# Tuning an antibody Fv against acetolactate synthase

The target is acetolactate synthase from Chryseobacterium.

Target sequence: MKTEHKEYTITAYTEDYFGLISRINAIFSRRRISIQTFHVGPSETETVKKFIIVIRETEESVQKITRQMEKQVDVLEVHYHKNPHFTAMEYAS

Starting Fv, with VH and VL each numbered sequentially: VH: QVQLKESGPGLVAPSQSLSITCTVSGFTLAKLTVNWVRQPPGKGLEWLGMIYPVGGTDYNSALKSRLSISKDNSKSQVFLKMNSLHTDDTARYYCARSRKHNLGYWGQGTTLTVSS VL: DIQMTQSPASLSASVGETVTITCRASGNIGEFVAWYQQKQGKSPQLLVYYADDLEDGVPSRFSGSGSGTQYSLKINSLQPEDFGSYYCQHKKDDRFTFGGGTKLEIK

All structures and outcomes here are computed, so treat them as plausible predictions that no measurement has confirmed.

## Trial 1: VL Y50S

Q: The starting design, our first baseline, has no reliable pose, so we cannot say what VL Tyr50 in CDR-L2 touches. How does predicted binding shift, if at all, with Y50S?

A: It shifts downward. Serine keeps a hydroxyl and gives up the ring, but the pose stays uncertain, so no contact explains the drop.

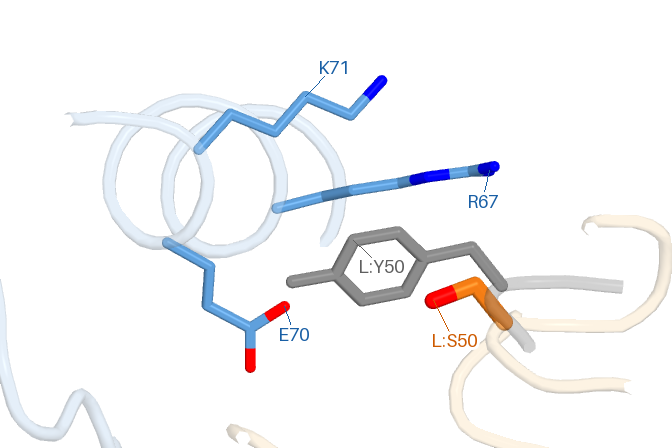
VL Y50S, with the old side chain gray, the new one orange, and target Arg67, Glu70 and Lys71 blue. Only one of the repeated predictions is pictured each time, with dashes for its possible hydrogen bonds; the text goes by what most predictions agree on, which may be fewer bonds.

## Trial 2: VH T33I and VL F32L

Q: Neither VH Thr33 in CDR-H1 nor VL Phe32 in CDR-L1 has known partners yet. Should we expect T33I with F32L to keep, gain or lose binding?

A: It is likely to lose binding. Aliphatic side chains replace a polar and an aromatic one, no dependable pose emerges, and neither swap can be blamed alone.

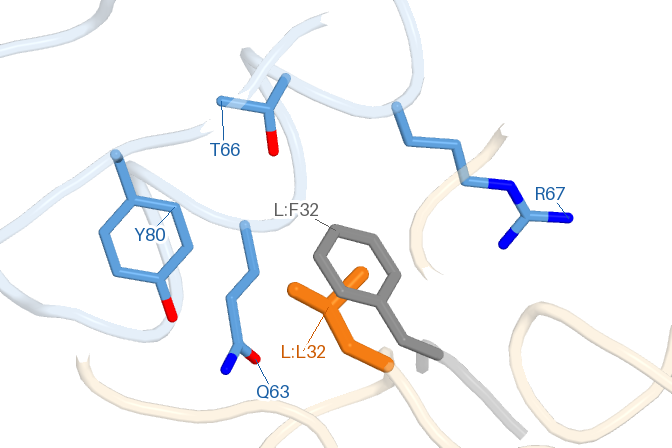
VL F32L beside target Gln63, Thr66, Arg67 and Tyr80.

## Trial 3: VL Y50P

Q: Return to VL Tyr50, its contacts still unknown. What happens to predicted affinity with Y50P?

A: It falls, and the pose remains unsettled. Proline removes the ring and restricts the backbone, and either could be the cause.

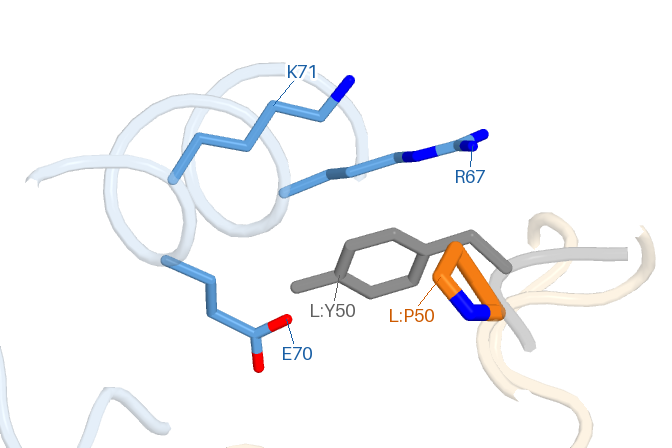
VL Y50P beside target Arg67, Glu70 and Lys71.

## Trial 4: VL Y50M

Q: Methionine would preserve more of that tyrosine's hydrophobic bulk. Is VL Y50M bad news for modelled binding?

A: Yes, it is, again without a trustworthy pose. Serine, proline and methionine all trail tyrosine, so perhaps a polar group with some reach matters here.

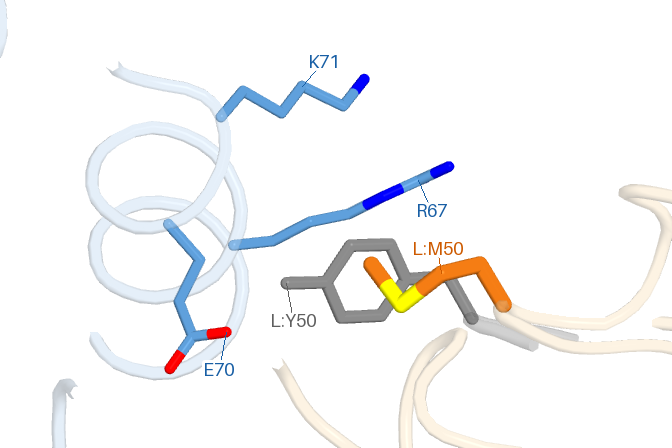
VL Y50M beside target Arg67, Glu70 and Lys71.

## Trial 5: VH T33H

Q: Now take VH Thr33 alone, still without assignable contacts. Which way, if any, does computed binding move with T33H?

A: It moves down, and the starting design remains the baseline. A ring may fit poorly in place of small threonine, but the pose is too uncertain to tell.

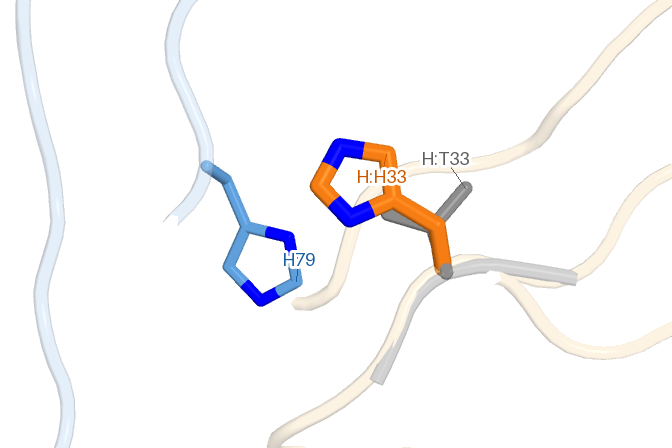
VH T33H near target His79, with the old binder laid onto the new pose.

## Trial 6: VL E31I and VL D93E

Q: VL Glu31 in CDR-L1 and VL Asp93 in CDR-L3 are acids with no defined partners. Is E31I with D93E expected to keep, gain or lose binding?

A: It is likely to gain, and becomes the baseline. A credible pose appears: VL Ile31 lies against target Gln63 and Arg67 while its backbone hydrogen-bonds to Gln63. VL Glu93 makes no lasting contact. Isoleucine plausibly suits the hydrocarbon stems of these helix residues, though the paired swaps cannot be credited separately.

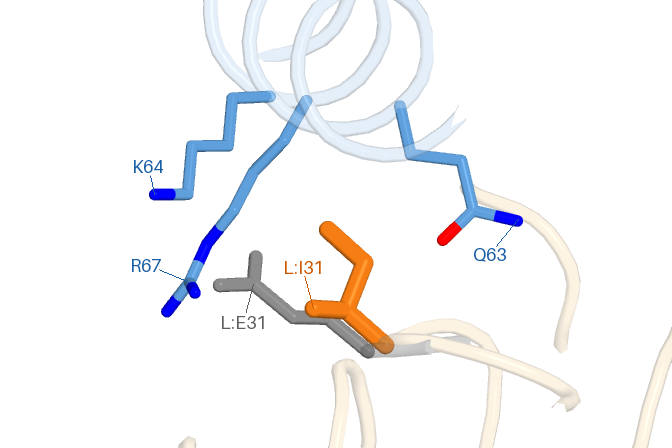
VL E31I beside target Gln63, Lys64 and Arg67.

## Trial 7: VL F32I

Q: VL Phe32 now rests against target Gln63 and Thr66. What becomes of predicted affinity when F32I is introduced?

A: It rises, and we keep the swap. VL Ile32 touches only target Gln63, and VH His101 stops packing against target Thr66, but VL Ile31 gains target Lys64. The smaller side chain may let CDR-L1 settle more comfortably along the helix.

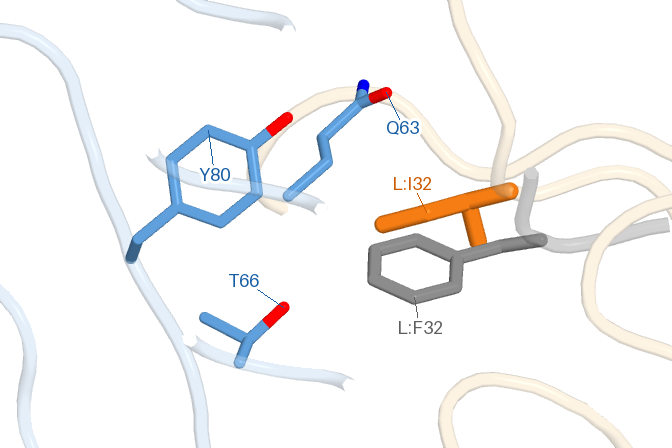
VL F32I beside target Gln63, Thr66 and Tyr80.

## Trial 8: VH L32Y

Q: VH Leu32 in CDR-H1 leans on Glu77, in a target strand. Does L32Y spell trouble for predicted binding?

A: No, it is neither good nor bad, so the baseline stands. Tyrosine only grazes target Glu77, which suggests that the leucine's packing contributes little.

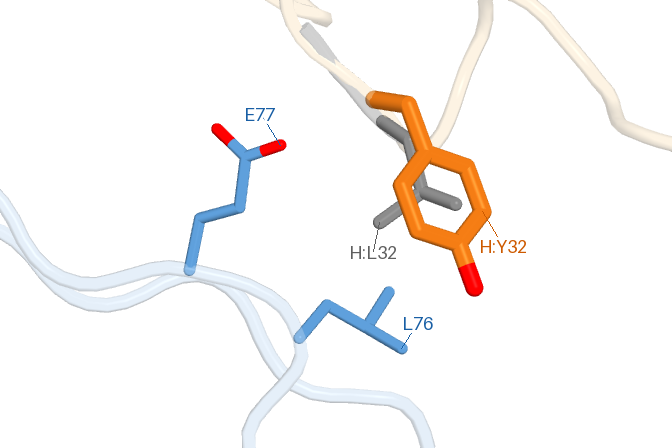
VH L32Y beside target Leu76 and Glu77.

## Trial 9: VL E93L

Q: In this baseline, VL Glu93 packs against target Tyr80 and His81 and hydrogen-bonds to the backbone of target Lys82, yet sits near the like charge of target Glu59. How does modelled binding shift with E93L?

A: Sharply downward, and the pose is no longer reliable, so glutamate stays. Leucine removes the repulsion, but its side chain cannot hydrogen-bond. The polar anchor is probably worth more than the nearby charge costs.

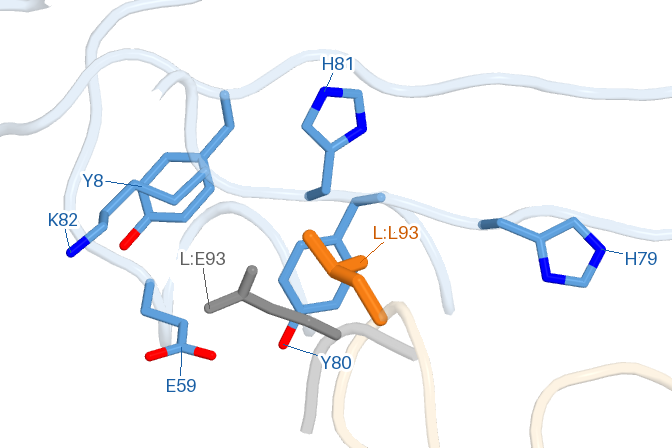
VL E93L laid onto the earlier design's pose, near target Glu59, Tyr80, His81 and Lys82.

## Trial 10: VL I29L

Q: VL Ile29 in CDR-L1 hydrogen-bonds through its backbone to target Gln63. Would you expect I29L to keep, gain or lose binding?

A: It is likely to keep it, and the baseline is unchanged. Leucine makes the same bond, presumably because a backbone contact tolerates a similar side chain.

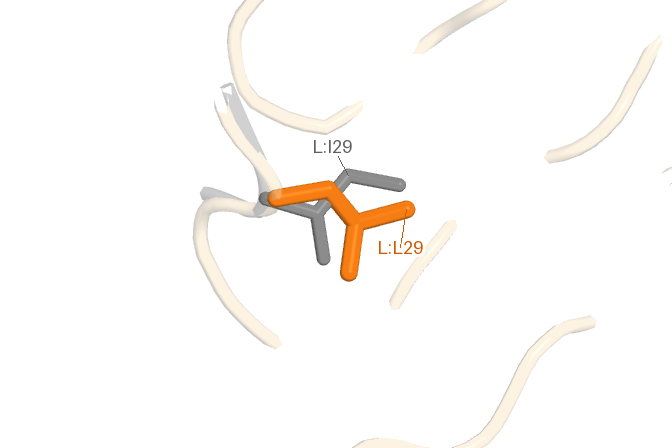
VL I29L, with no target residue near enough to draw.

## Trial 11: VH H101Q

Q: VH His101 in CDR-H3 hydrogen-bonds to target Thr66. What does H101Q do to computed affinity?

A: It raises it, and glutamine joins the baseline. The bond to target Thr66 persists, so the contacts do not explain the gain. A flexible amide might simply meet its partner at a better angle.

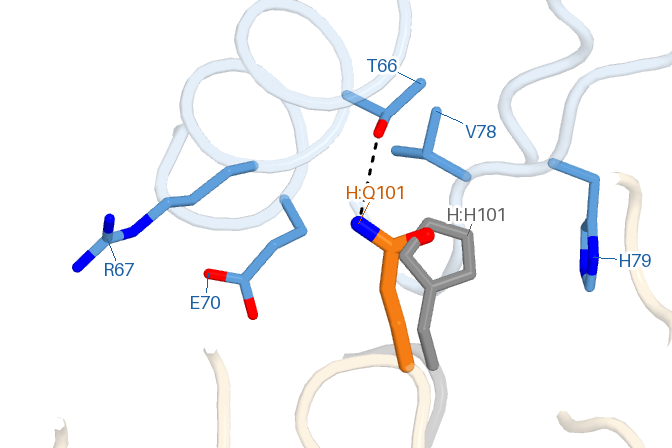
VH H101Q among target Thr66, Arg67, Glu70, Val78 and His79.

## Trial 12: VH P53L

Q: VH Pro53 in CDR-H2 sits against target Tyr13. Is P53L bad news for predicted binding?

A: No, it is good news, and we carry it forward. Leucine reaches both target Tyr13 and Glu77, probably covering the strands better than compact proline.

The neighbours adjust too. VH Thr33 takes over from VH Leu32 against target Glu77. VH Gln101 now packs against target Thr66 and moves its hydrogen bond to target Glu70, while VL Ile31 leaves target Arg67.

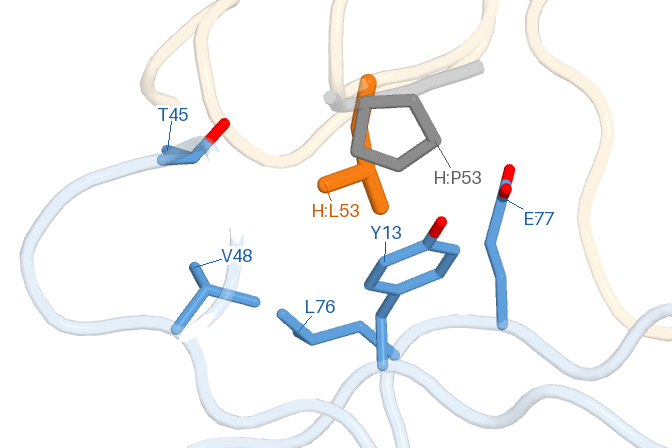
VH P53L among target Tyr13, Thr45, Val48, Leu76 and Glu77.

## Trial 13: VL G30T and VL I31R

Q: In CDR-L1, VL Gly30 just brushes target Gln63. VL Ile31 bonds to that glutamine through its backbone and packs against it and target Lys64. Where does predicted binding go with G30T and I31R?

A: Far down, so neither is kept. VL Thr30 contacts target Glu59 and Gln63. VL Arg31 retains the backbone bond but loses the packing and brings positive charge near target Arg67.

VH Leu53 gains a backbone bond to target Thr45, but VL Ile29 loses its own to target Gln63, and VH Tyr52 and Gln101 stop packing against target His79 and Thr66, respectively. Repulsion is a plausible cause, as is losing glycine's flexibility.

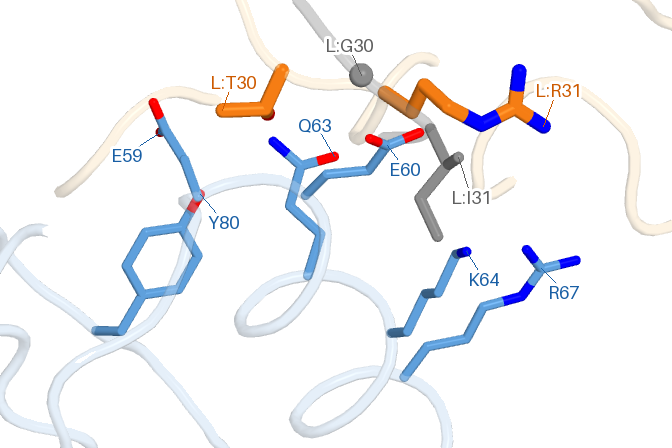
VL G30T and I31R near target Glu59, Gln63, Lys64 and Arg67.

## Trial 14: VH L32H and VL K92R

Q: VH Leu32 now has no stable partner, while VL Lys92 in CDR-L3 forms a salt bridge with target Glu59. Is L32H with K92R likely to keep, gain or lose binding?

A: A gain is expected, and both enter the baseline. VL Arg92 keeps the bridge and adds packing against target Glu59, whereas VH His32 scarcely reaches target Glu77.

VH Tyr52 gains a hydrogen bond to target His81, and the VL Glu93 backbone gains one to target Tyr80. VH Leu53 trades target Glu77 for Leu76, while VH Lys31 and Thr33 lose packing against target Val48 and Glu77, respectively. Arginine's broad, flat charged group may help, but this trial does not isolate it.

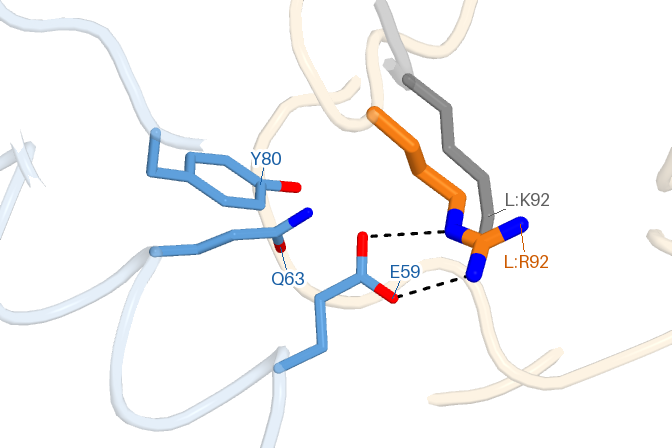
VL K92R beside target Glu59, Gln63 and Tyr80.

## Trial 15: VH Y52I

Q: VH Tyr52 in CDR-H2 presses on target His79 and hydrogen-bonds to target His81. What happens to modelled affinity with Y52I?

A: It holds steady, and tyrosine stays. Isoleucine gives up the bond but contacts target Tyr13 as well as His79. VH Leu53 regains target Glu77, and the VL Ile32 backbone bonds to target Gln63. These gains may offset the loss.

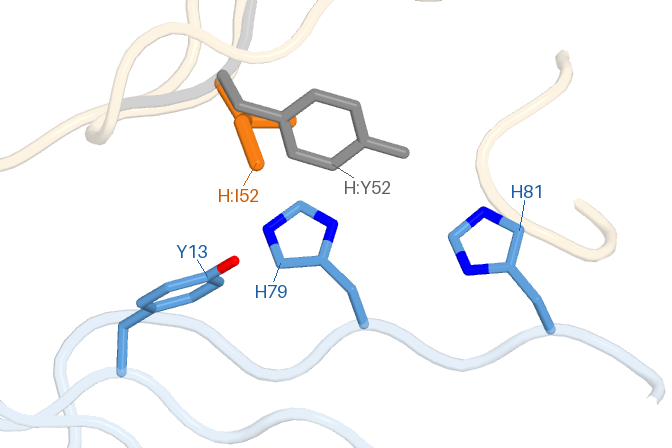
VH Y52I beside target Tyr13, His79 and His81.

## Trial 16: VL Y50Q

Q: VL Tyr50 now lies against target Arg67 and Glu70, hydrogen-bonding to the latter. Is Y50Q bad news for computed binding?

A: No, nor is it good news, so the baseline stays. Glutamine retains only the packing against target Arg67. VH Gln101 exchanges its bonds to target Glu70 and the Val78 backbone for one to target Thr66, and VH Tyr52 loses its bond to target His81. A long polar side chain may suffice here, although serine, proline and methionine were tried on a different baseline.

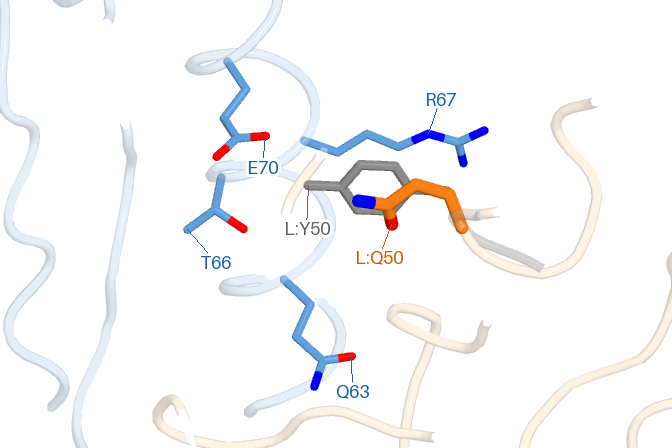
VL Y50Q beside target Gln63, Thr66, Arg67 and Glu70.

## What this target wants

The best design comes from trial 14 and is predicted to bind far better than the start. It carries VH L32H, P53L and H101Q, with VL E31I, F32I, K92R and D93E.

Final sequence: VH: QVQLKESGPGLVAPSQSLSITCTVSGFTLAKHTVNWVRQPPGKGLEWLGMIYLVGGTDYNSALKSRLSISKDNSKSQVFLKMNSLHTDDTARYYCARSRKQNLGYWGQGTTLTVSS VL: DIQMTQSPASLSASVGETVTITCRASGNIGIIVAWYQQKQGKSPQLLVYYADDLEDGVPSRFSGSGSGTQYSLKINSLQPEDFGSYYCQHKREDRFTFGGGTKLEIK

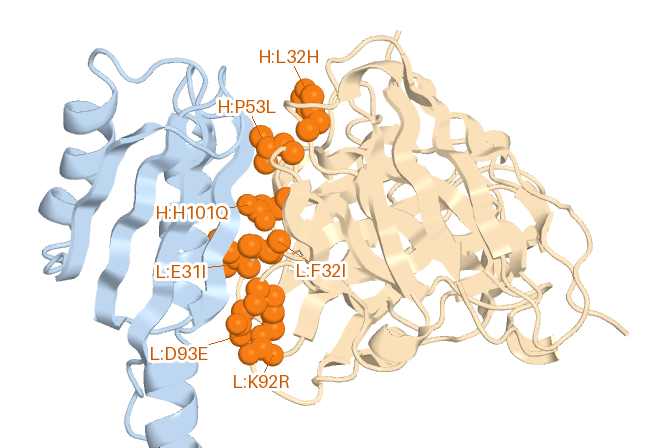
The whole final complex, with the target pale blue, the binder pale orange, and side chains that differ from the start as orange spheres.

Along the target's helix, the predictions favor aliphatic side chains at VL 31 and 32, with CDR-L1 backbone bonds to target Gln63. Complementary charges flank them: VL Arg92 pairs with target Glu59, and VL Asp52 and Asp53, never varied, pair with target Arg67. VH 101 favors glutamine, which bonds to target Glu70 and the Val78 backbone.

On the strands, they favor leucine at VH 53, against target Tyr13 and Leu76, and hydrogen-bonding glutamate at VL 93, beside target Tyr80 to Lys82. There is some latitude at VH 32, VH 52 and VL 29, and VL 50 accepts glutamine in the final design.

The predictions argue most strongly against leucine at VL 93 and against threonine and arginine together at VL 30 and 31. On the less certain starting design, they also disfavor serine, proline or methionine at VL 50 and histidine at VH 33.